Our target was a tail protein from Eubacteriales. The site lay across several of its β-strands and the helices and loops around them, a surface of nonpolar patches interspersed with charged side chains.

The target sequence was: MKELLLDVATVYYGDIDMSNPDDFTTVLTEEKVLGVTRGGLKVEAKPNIREIEFNGRKGKKIADMDRVLCWEVKAETEALEITSDVLEASGFVKDKTSSTKFDKFIPSMKLNHKDLVLVGKLYKSNEPCIIHIKNAYNGEGLAFEQKDGEEAGFKMAFVGAYTIGSDEMPIDVYYPKAPTK

The starting design, a three-helix minibinder of 94 residues, was: SEEELLEEIRSILMQILIYQAMVIGAKKFIKNSKVAREFFRDNKKLTKEKTKKFKKLLKKSKNKKEKKKLLKKLKKFDKKYDKVVKEIEKILKQ

Predicted structure:
């Protein structure tokens, strides 16, 4: 099993300034926590590759005759409870017609792009590993599943996005350094 | 070397602060999730162990200015962490 696999993680979502990597904990506040996970966390970062066409390729993949156009970033995570924060992260917004007894939430026609920060531990070492997905939005909406004999789950799927005019990648991975002997 | 010692101390401090954040983040799920309760206990234990190592290594450093800075950083976060741990332990006694 690879060291990058996060077995458990705390999931944060909101406006989170990760620009100081030596001081993450000041920006990882409890009001931004969506959930705590055990399993069901999946992170994908895939390059979008174009092969350079030339006479003589004959259908082969040729080293250095390819270009990375961009990176596609996705994350799936699980919330333990349906809260107002989870509803907002899933594309809902509080409606003005809320009452003193009920908050009414409706689907939003505007995507919100926020920081998704996954703070976890590596499987074998227990060392912290942090994944920051930028401009994350929920592209799959709200999905609730009740399974026999299991606690109810609420799965969320996020897509990372670039900032207009910036070449900054939509994902940063903060991986612990190998220990010195 | 003094520089290698300080880098090890800074690394351990970062670990402590991240474990503390994970503990704080688990609080709102403690009542309803066995996973969150185990998560709390494991990270509380790791925090305690790493804090002992941090302080032990810090005594070896001769850079008084850096030692004061690193201790102040830990103390700042300990206030919220200690409060949250007490709140969680109260919930677990119910």
């Amino acid at each position: 099993m690879k060291e990058l696999l996060l077995d458990v993680a705390t999931v944060y979502y909101g406006d989170i300034d990760m620009s100081n990597p030596d001081d993450f904990t000041t920006v990882l506040t409890e009001e931004k926590v969506l959930g705590v996970t055990r399993g069901g966390l999946k992170v994908e970062a895939k390059p979008n590759i174009r092969e350079i066409e030339f006479n003589g390729r004959k259908g082969k993949k040729i080293a250095d005759m390819d270009r990375v156009l961009c990176w596609e970033v996705k994350a799936e995570t699980e919330a333990l409870e349906i809260t107002s924060d989870v509803l907002e992260a899933s594309g809902f917004v509080k409606d003005k017609t809320s009452s003193t007894k009920f908050d009414k939430f409706i689907p939003s026609m505007k995507l919100n792009h926020k920081d998704l920060v996954l703070v976890g531990k590596l499987y074998k070492s227990n060392e912290p590993c942090i994944i920051h997905i930028k401009n994350a939005y929920n592209g799959e909406g709200l999905a609730f599943e009740q399974k026999d004999g299991e606690e109810a789950g609420f799965k969320m799927a996020f897509v990372g996005a670039y900032t207009i005019g910036s070449d900054e990648m939509p994902i940063d991975v903060y991986y612990p350094k190998a220990p010195t002997k | 070397s003094e520089e290698e010692l300080l880098e090890e101390i800074r690394s351990i401090l970062m670990q402590i602060l991240i474990y503390q954040a994970m503990v704080i983040g688990a609080k709102k799920f403690i009542k309803n999730s066995k996973v969150a309760r185990e998560f709390f206990r494991d990270n509380k234990k790791l925090t305690k162990e790493k804090t002992k190592k941090f302080k032990k290594l810090l005594k070896k450093s001769k850079n008084k200015k850096e030692k004061k800075k690193l201790l102040k950083k830990l103390k700042k976060f300990d206030k919220k962490y200690d409060k949250v741990v007490k709140e969680i332990e109260k919930i677990l006694k119910q």

Every structure and every change in binding here came from computation, not measurement. Each trial edited the best design so far, which we'll call the incumbent.

## Trial 1: Positions 14 and 19

Predicted binding strength for Met14Asn + Tyr19Glu seemed about level with the incumbent. On the binder's first helix, Met14 had rested against target Asp22, whereas asparagine only grazed target Phe24. Tyr19 had touched target Lys121 and Pro128 and hydrogen-bonded to the Asn126 backbone; glutamate kept only Lys121, now with a salt bridge. That charge pairing, with new contacts elsewhere along the helix, may have offset the losses. The starting design stayed.

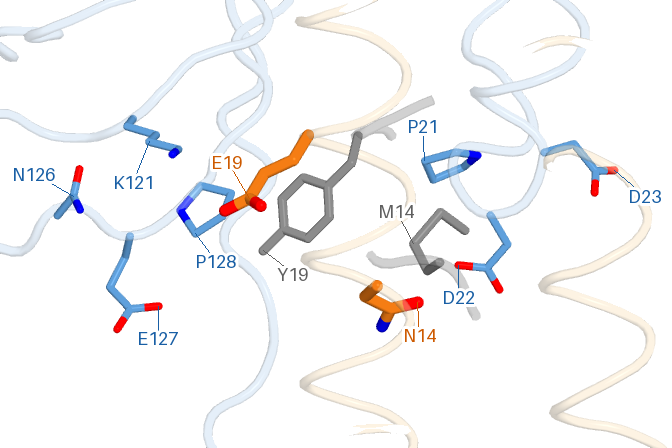
Met14Asn + Tyr19Glu are shown near target Asp22, Lys121, Asn126 and Pro128, with old side chains gray, new ones orange and target residues blue. Each close-up shows one of several predicted models, with close polar atoms joined by dashes; some don't hold up in repeat predictions, and the text doesn't count them.

## Trial 2: Positions 25 and 29

Gly25Leu + Phe29His came out far behind the incumbent in the prediction. Binder Gly25 had sat just within reach of target Val33 and Val36, while Phe29 had covered the target's Val33, Gly35, Val36, Leu80 and Glu81. The variant could not be placed reliably, so we can only infer that leucine crowded a tight space, or that histidine was too polar for the patch.

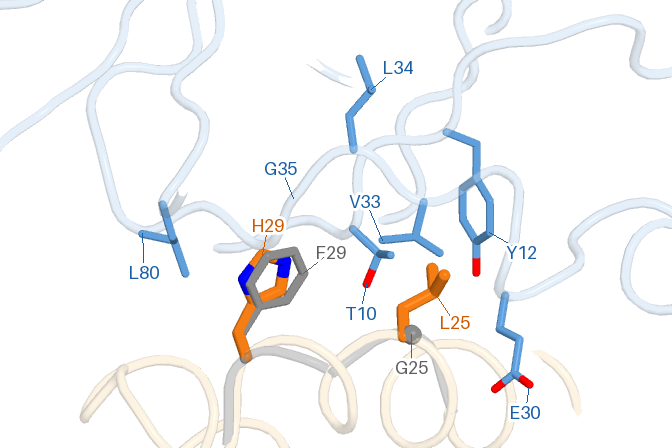
Gly25Leu + Phe29His are laid onto the earlier design's pose, near target Val33, Gly35 and Leu80.

## Trial 3: Positions 18 and 35

With Ile18Trp + Val35Tyr, the complex was predicted to form far less readily. Binder Ile18 had nestled against target Pro128 and Ile130, and Val35, on the second helix, against target Arg38. No dependable arrangement emerged for the variant. Excess bulk was a plausible cause, but there were no new contacts to check.

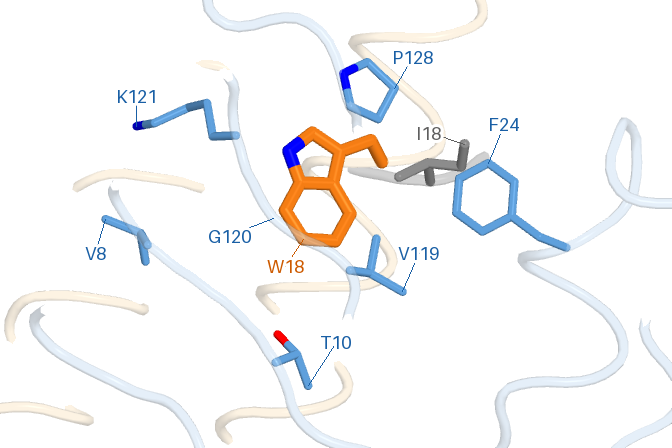
Ile18Trp is shown with target Phe24, Val119, Lys121 and Pro128.

## Trial 4: Positions 21 and 29

Modelled binding for Ala21His + Phe29Lys was weaker than for the incumbent. Binder Ala21 had scarcely reached target Tyr12; histidine hydrogen-bonded to it and to the target's Leu28 backbone. Lysine at 29, however, kept only target Gly35 and Glu81. Losing the ring's nonpolar partners probably outweighed what histidine added.

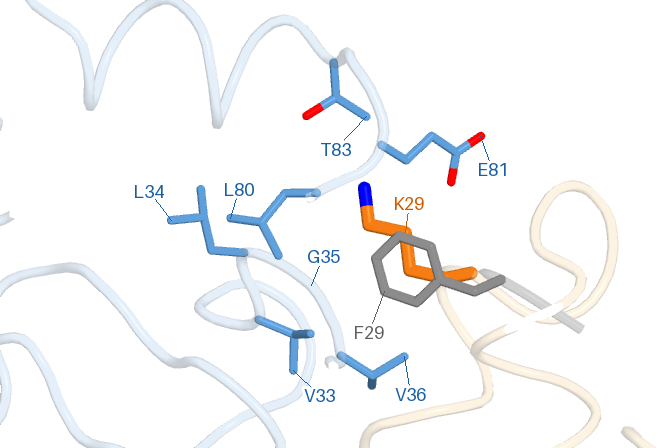
Phe29Lys is shown with target Val33, Gly35, Val36, Leu80 and Glu81.

## Trial 5: Positions 28 and 73

Lys28Val + Lys73Glu was predicted to fall far behind the incumbent. Binder Lys28 had hydrogen-bonded to the backbone of target Glu30 and Val33. Valine still touched Val33, but its side chain could donate no hydrogen bond. On the third helix, a salt bridge from Lys73 to target Asp23 gave way to neighbouring negative charges. Either change could have hurt.

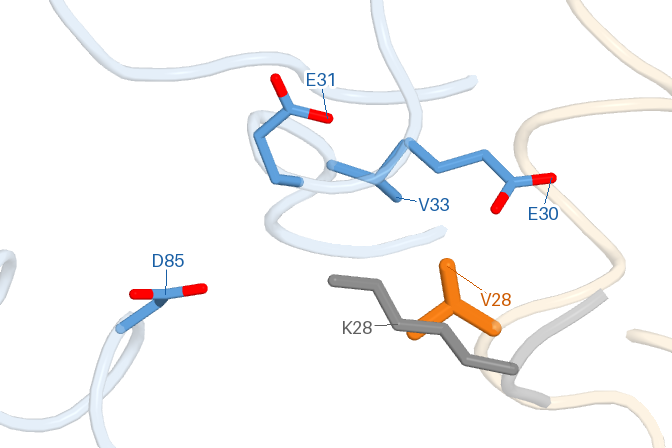
Lys28Val is shown with target Glu30, Glu31 and Val33.

## Trial 6: Positions 29 and 35

After Phe29Glu + Val35Gly, the complex was expected to form less readily. Of the broad patch under binder Phe29, glutamate retained only target Gly35, and glycine at 35 lost valine's contact with target Arg38. Both edits removed nonpolar surface, which likely explained the decline.

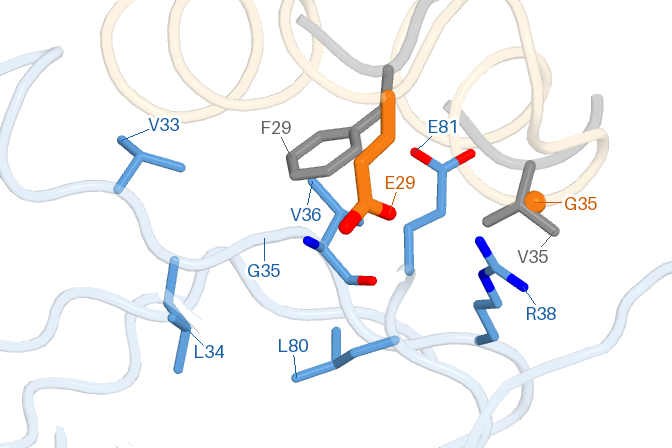
Phe29Glu + Val35Gly are shown with target Gly35, Arg38 and Leu80.

## Trial 7: Positions 19 and 22

Computed binding strength for Tyr19Val + Met22Trp was far below the incumbent's. Valine at 19 held none of tyrosine's contacts. Tryptophan at 22 lay against target Val119, Gly120 and Lys121, as methionine had, and even hydrogen-bonded to the Val119 backbone. But binder Asn43 lost its hydrogen bond to target Lys121, suggesting that the larger ring might have disturbed its neighbours.

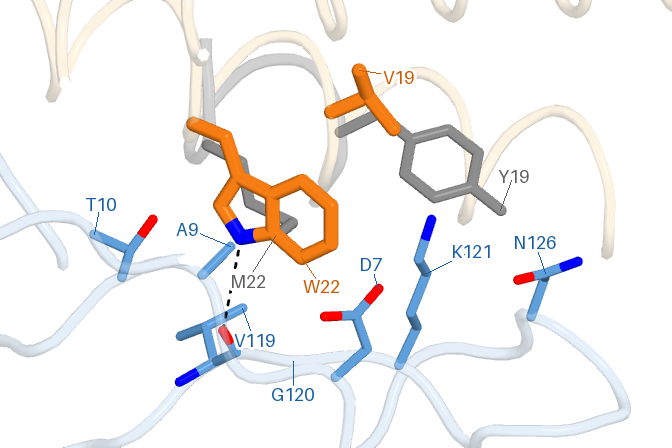
Tyr19Val + Met22Trp are shown with target Val119, Gly120, Lys121 and Asn126.

## Trial 8: Positions 18 and 22

Ile18Val + Met22Ile trailed the incumbent in the prediction. Valine at 18 kept target Pro128 and exchanged Ile130 for Phe24 and Val119. Isoleucine at 22 kept target Lys121 but lost Val119 and Gly120. Taken with the previous trial, this suggested that slender, flexible methionine fitted that strand better than a branched or bulky residue, though neither trial isolated it.

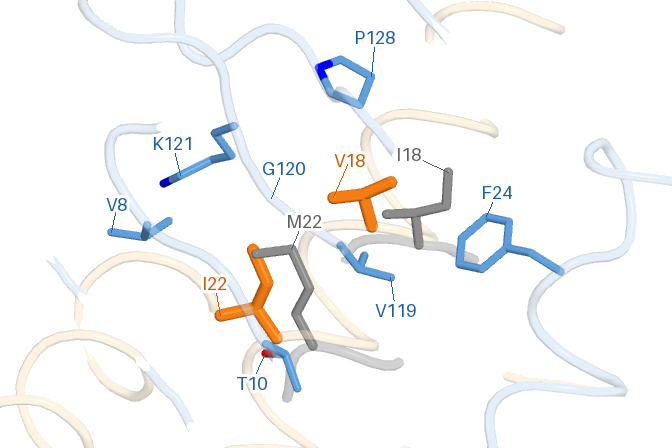
Ile18Val + Met22Ile are shown with target Phe24, Val119, Lys121 and Pro128.

## Trial 9: Positions 18 and 27

With Ile18Met + Lys27His, the complex was predicted to form more readily, and this variant became the incumbent. Methionine at 18 gave up target Ile130 but kept Pro128 and reached Phe24, Val119, Lys121 and Glu127, perhaps because an unbranched chain could follow the uneven surface. Binder Lys27 had lacked a stable partner, while histidine leaned on target Glu30 and hydrogen-bonded to it. The credit belonged to the pair.

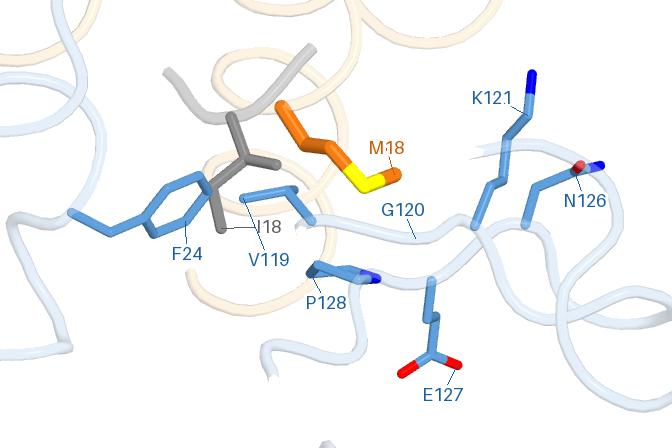
Ile18Met is shown with target Phe24, Val119, Lys121, Glu127 and Pro128.

## Trial 10: Positions 4 and 18

Predicted binding for Glu4Gln + Met18Phe seemed weaker than for the new incumbent. Near the binder's N-terminus, glutamine traded contact with target Thr180 for a hydrogen bond to the Lys181 backbone. Phenylalanine kept methionine's partners except target Glu127, but binder Tyr19 slipped off target Lys121, and binder Met22 off target Gly120. A rigid ring may have been harder to accommodate.

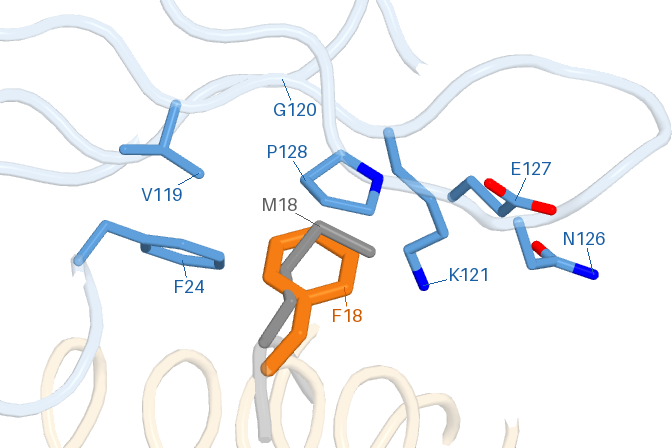
Met18Phe is shown with target Phe24, Val119, Gly120, Lys121 and Pro128.

## Trial 11: Positions 34 and 39

Lys34Glu + Phe39Met came out behind the incumbent in the calculation. On the second helix, previously unengaged position 34 gained a backbone hydrogen bond to target Glu151. Methionine at 39 touched target Val8, Ala9 and Val36, just as phenylalanine had. These contacts did not explain the drop, although a flat ring might have covered that nonpolar patch more fully.

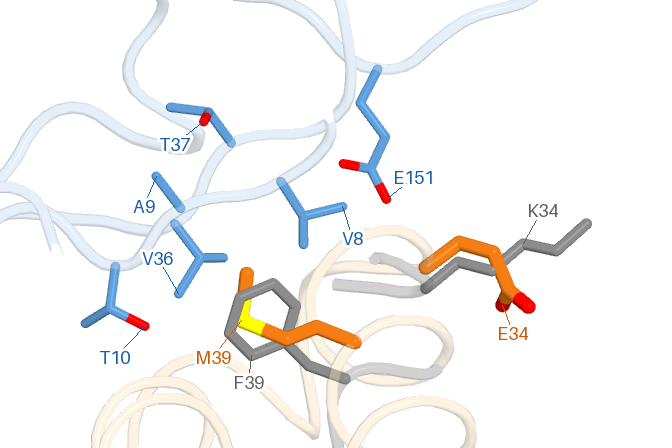
Lys34Glu + Phe39Met are shown with target Val8, Ala9, Val36 and Glu151.

## Trial 12: Positions 73 and 77

After Lys73His + Phe77Glu, the complex was expected to form more readily, and both edits joined the incumbent. Histidine at 73 surrendered the salt bridge to target Asp23 and found no lasting replacement. Glutamate at 77 preserved phenylalanine's contact with target Thr25 and added a hydrogen bond to it. A polar partner plausibly suited that threonine better, though contacts also shifted along the first helix.

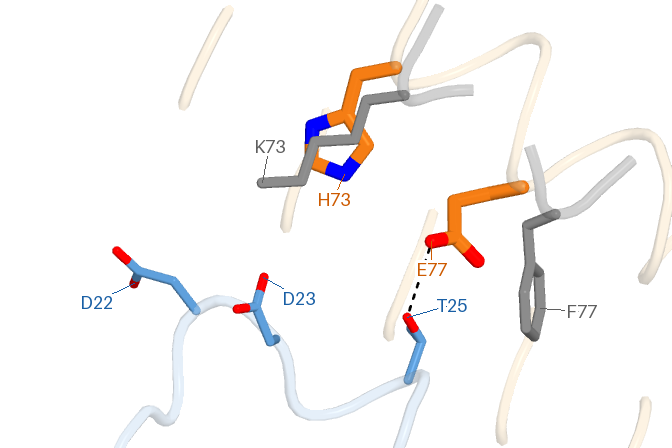
Lys73His + Phe77Glu are shown with target Asp22, Asp23 and Thr25.

## Trial 13: Positions 32 and 35

Modelled binding strength for Asn32Ser + Val35Trp was roughly level with the incumbent, so neither edit was kept. Binder Asn32 had brushed target Glu151; serine hydrogen-bonded to target Glu81. Tryptophan at 35 kept target Arg38 but exchanged Leu80 and Glu151 for Val8 and Thr37, hydrogen-bonding to the latter's backbone. Gains and losses apparently balanced.

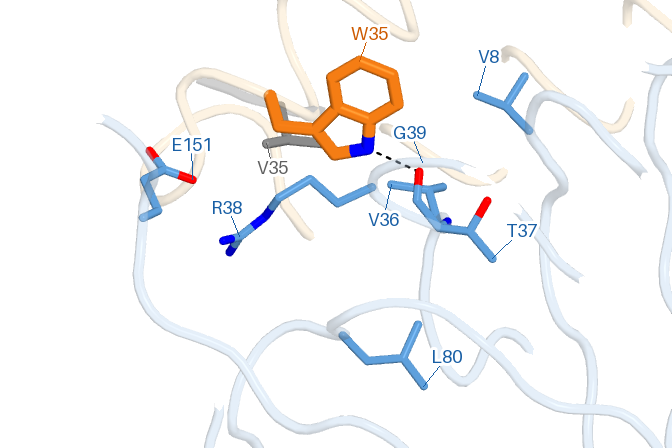
Val35Trp is shown with target Val8, Thr37, Arg38, Leu80 and Glu151.

## Trial 14: Positions 19 and 25

Tyr19Trp + Gly25Phe was predicted to land far behind the incumbent. Binder Tyr19 had engaged target Asn126 and Pro128, and Gly25 had skimmed target Thr10, Val33 and Val36. As in the earlier trial that enlarged Gly25, no trustworthy placement emerged. That pointed to a lack of room, although a second edit was involved each time.

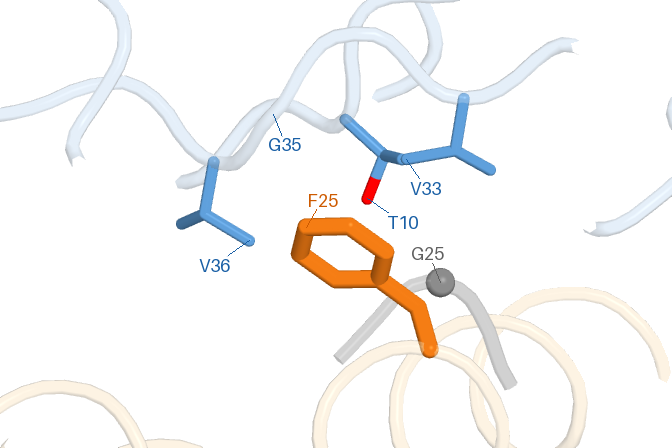
Gly25Phe is shown with target Thr10, Val33, Gly35 and Val36.

## Trial 15: Positions 28 and 29

With Lys28Glu + Phe29Ile, the complex was predicted to form far less readily. Glutamate at 28 lost lysine's hold on target Glu30 and Val33, presumably because a carboxylate could not donate hydrogen bonds to backbone carbonyls. Isoleucine at 29 met only target Gly35 and Val36, leaving behind the ring's contacts with Val33, Leu34, Leu80 and Glu81.

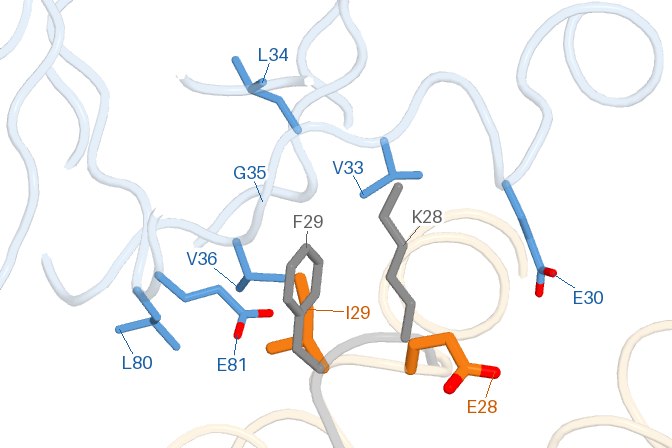
Lys28Glu + Phe29Ile are shown with target Glu30, Val33, Gly35, Val36 and Leu80.

## What this target wanted

The best design came from trial 12 and carried Ile18Met + Lys27His + Lys73His + Phe77Glu. It was predicted to bind far better than the start, with a confidently modelled interface.

Its sequence was: SEEELLEEIRSILMQILMYQAMVIGAHKFIKNSKVAREFFRDNKKLTKEKTKKFKKLLKKSKNKKEKKKLLKHLKKEDKKYDKVVKEIEKILKQ

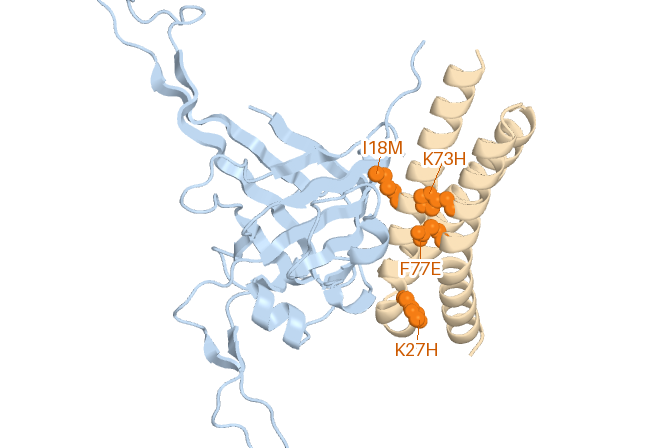
The whole final complex is shown with the target pale blue, the binder pale orange and the side chains that differ from the start as orange spheres.

So what should we take away? Edits always came in pairs, so lessons about single positions remained inferences. The predictions favored a nonpolar centre on the binder's first two helices: flexible Met18 against target Phe24 and Pro128, Met22 along target Val119 and Gly120, aromatic Phe29 over target Val33 and Leu80, and Phe39 over target Val8 and Val36.

Around that centre, they favored hydrogen-bonding side chains: binder Lys28 for the backbone of target Glu30 and Val33, His27 for target Glu30, and Glu77 for target Thr25. Binder positions 14, 19, 32 and 35 tolerated some changes, and the salt bridge from 73 was dispensable.

They disfavored, on the binder, a large residue in place of Gly25, aromatic rings at 18, branching or bulk at 22, and the loss of either Lys28's donor or Phe29's nonpolar ring.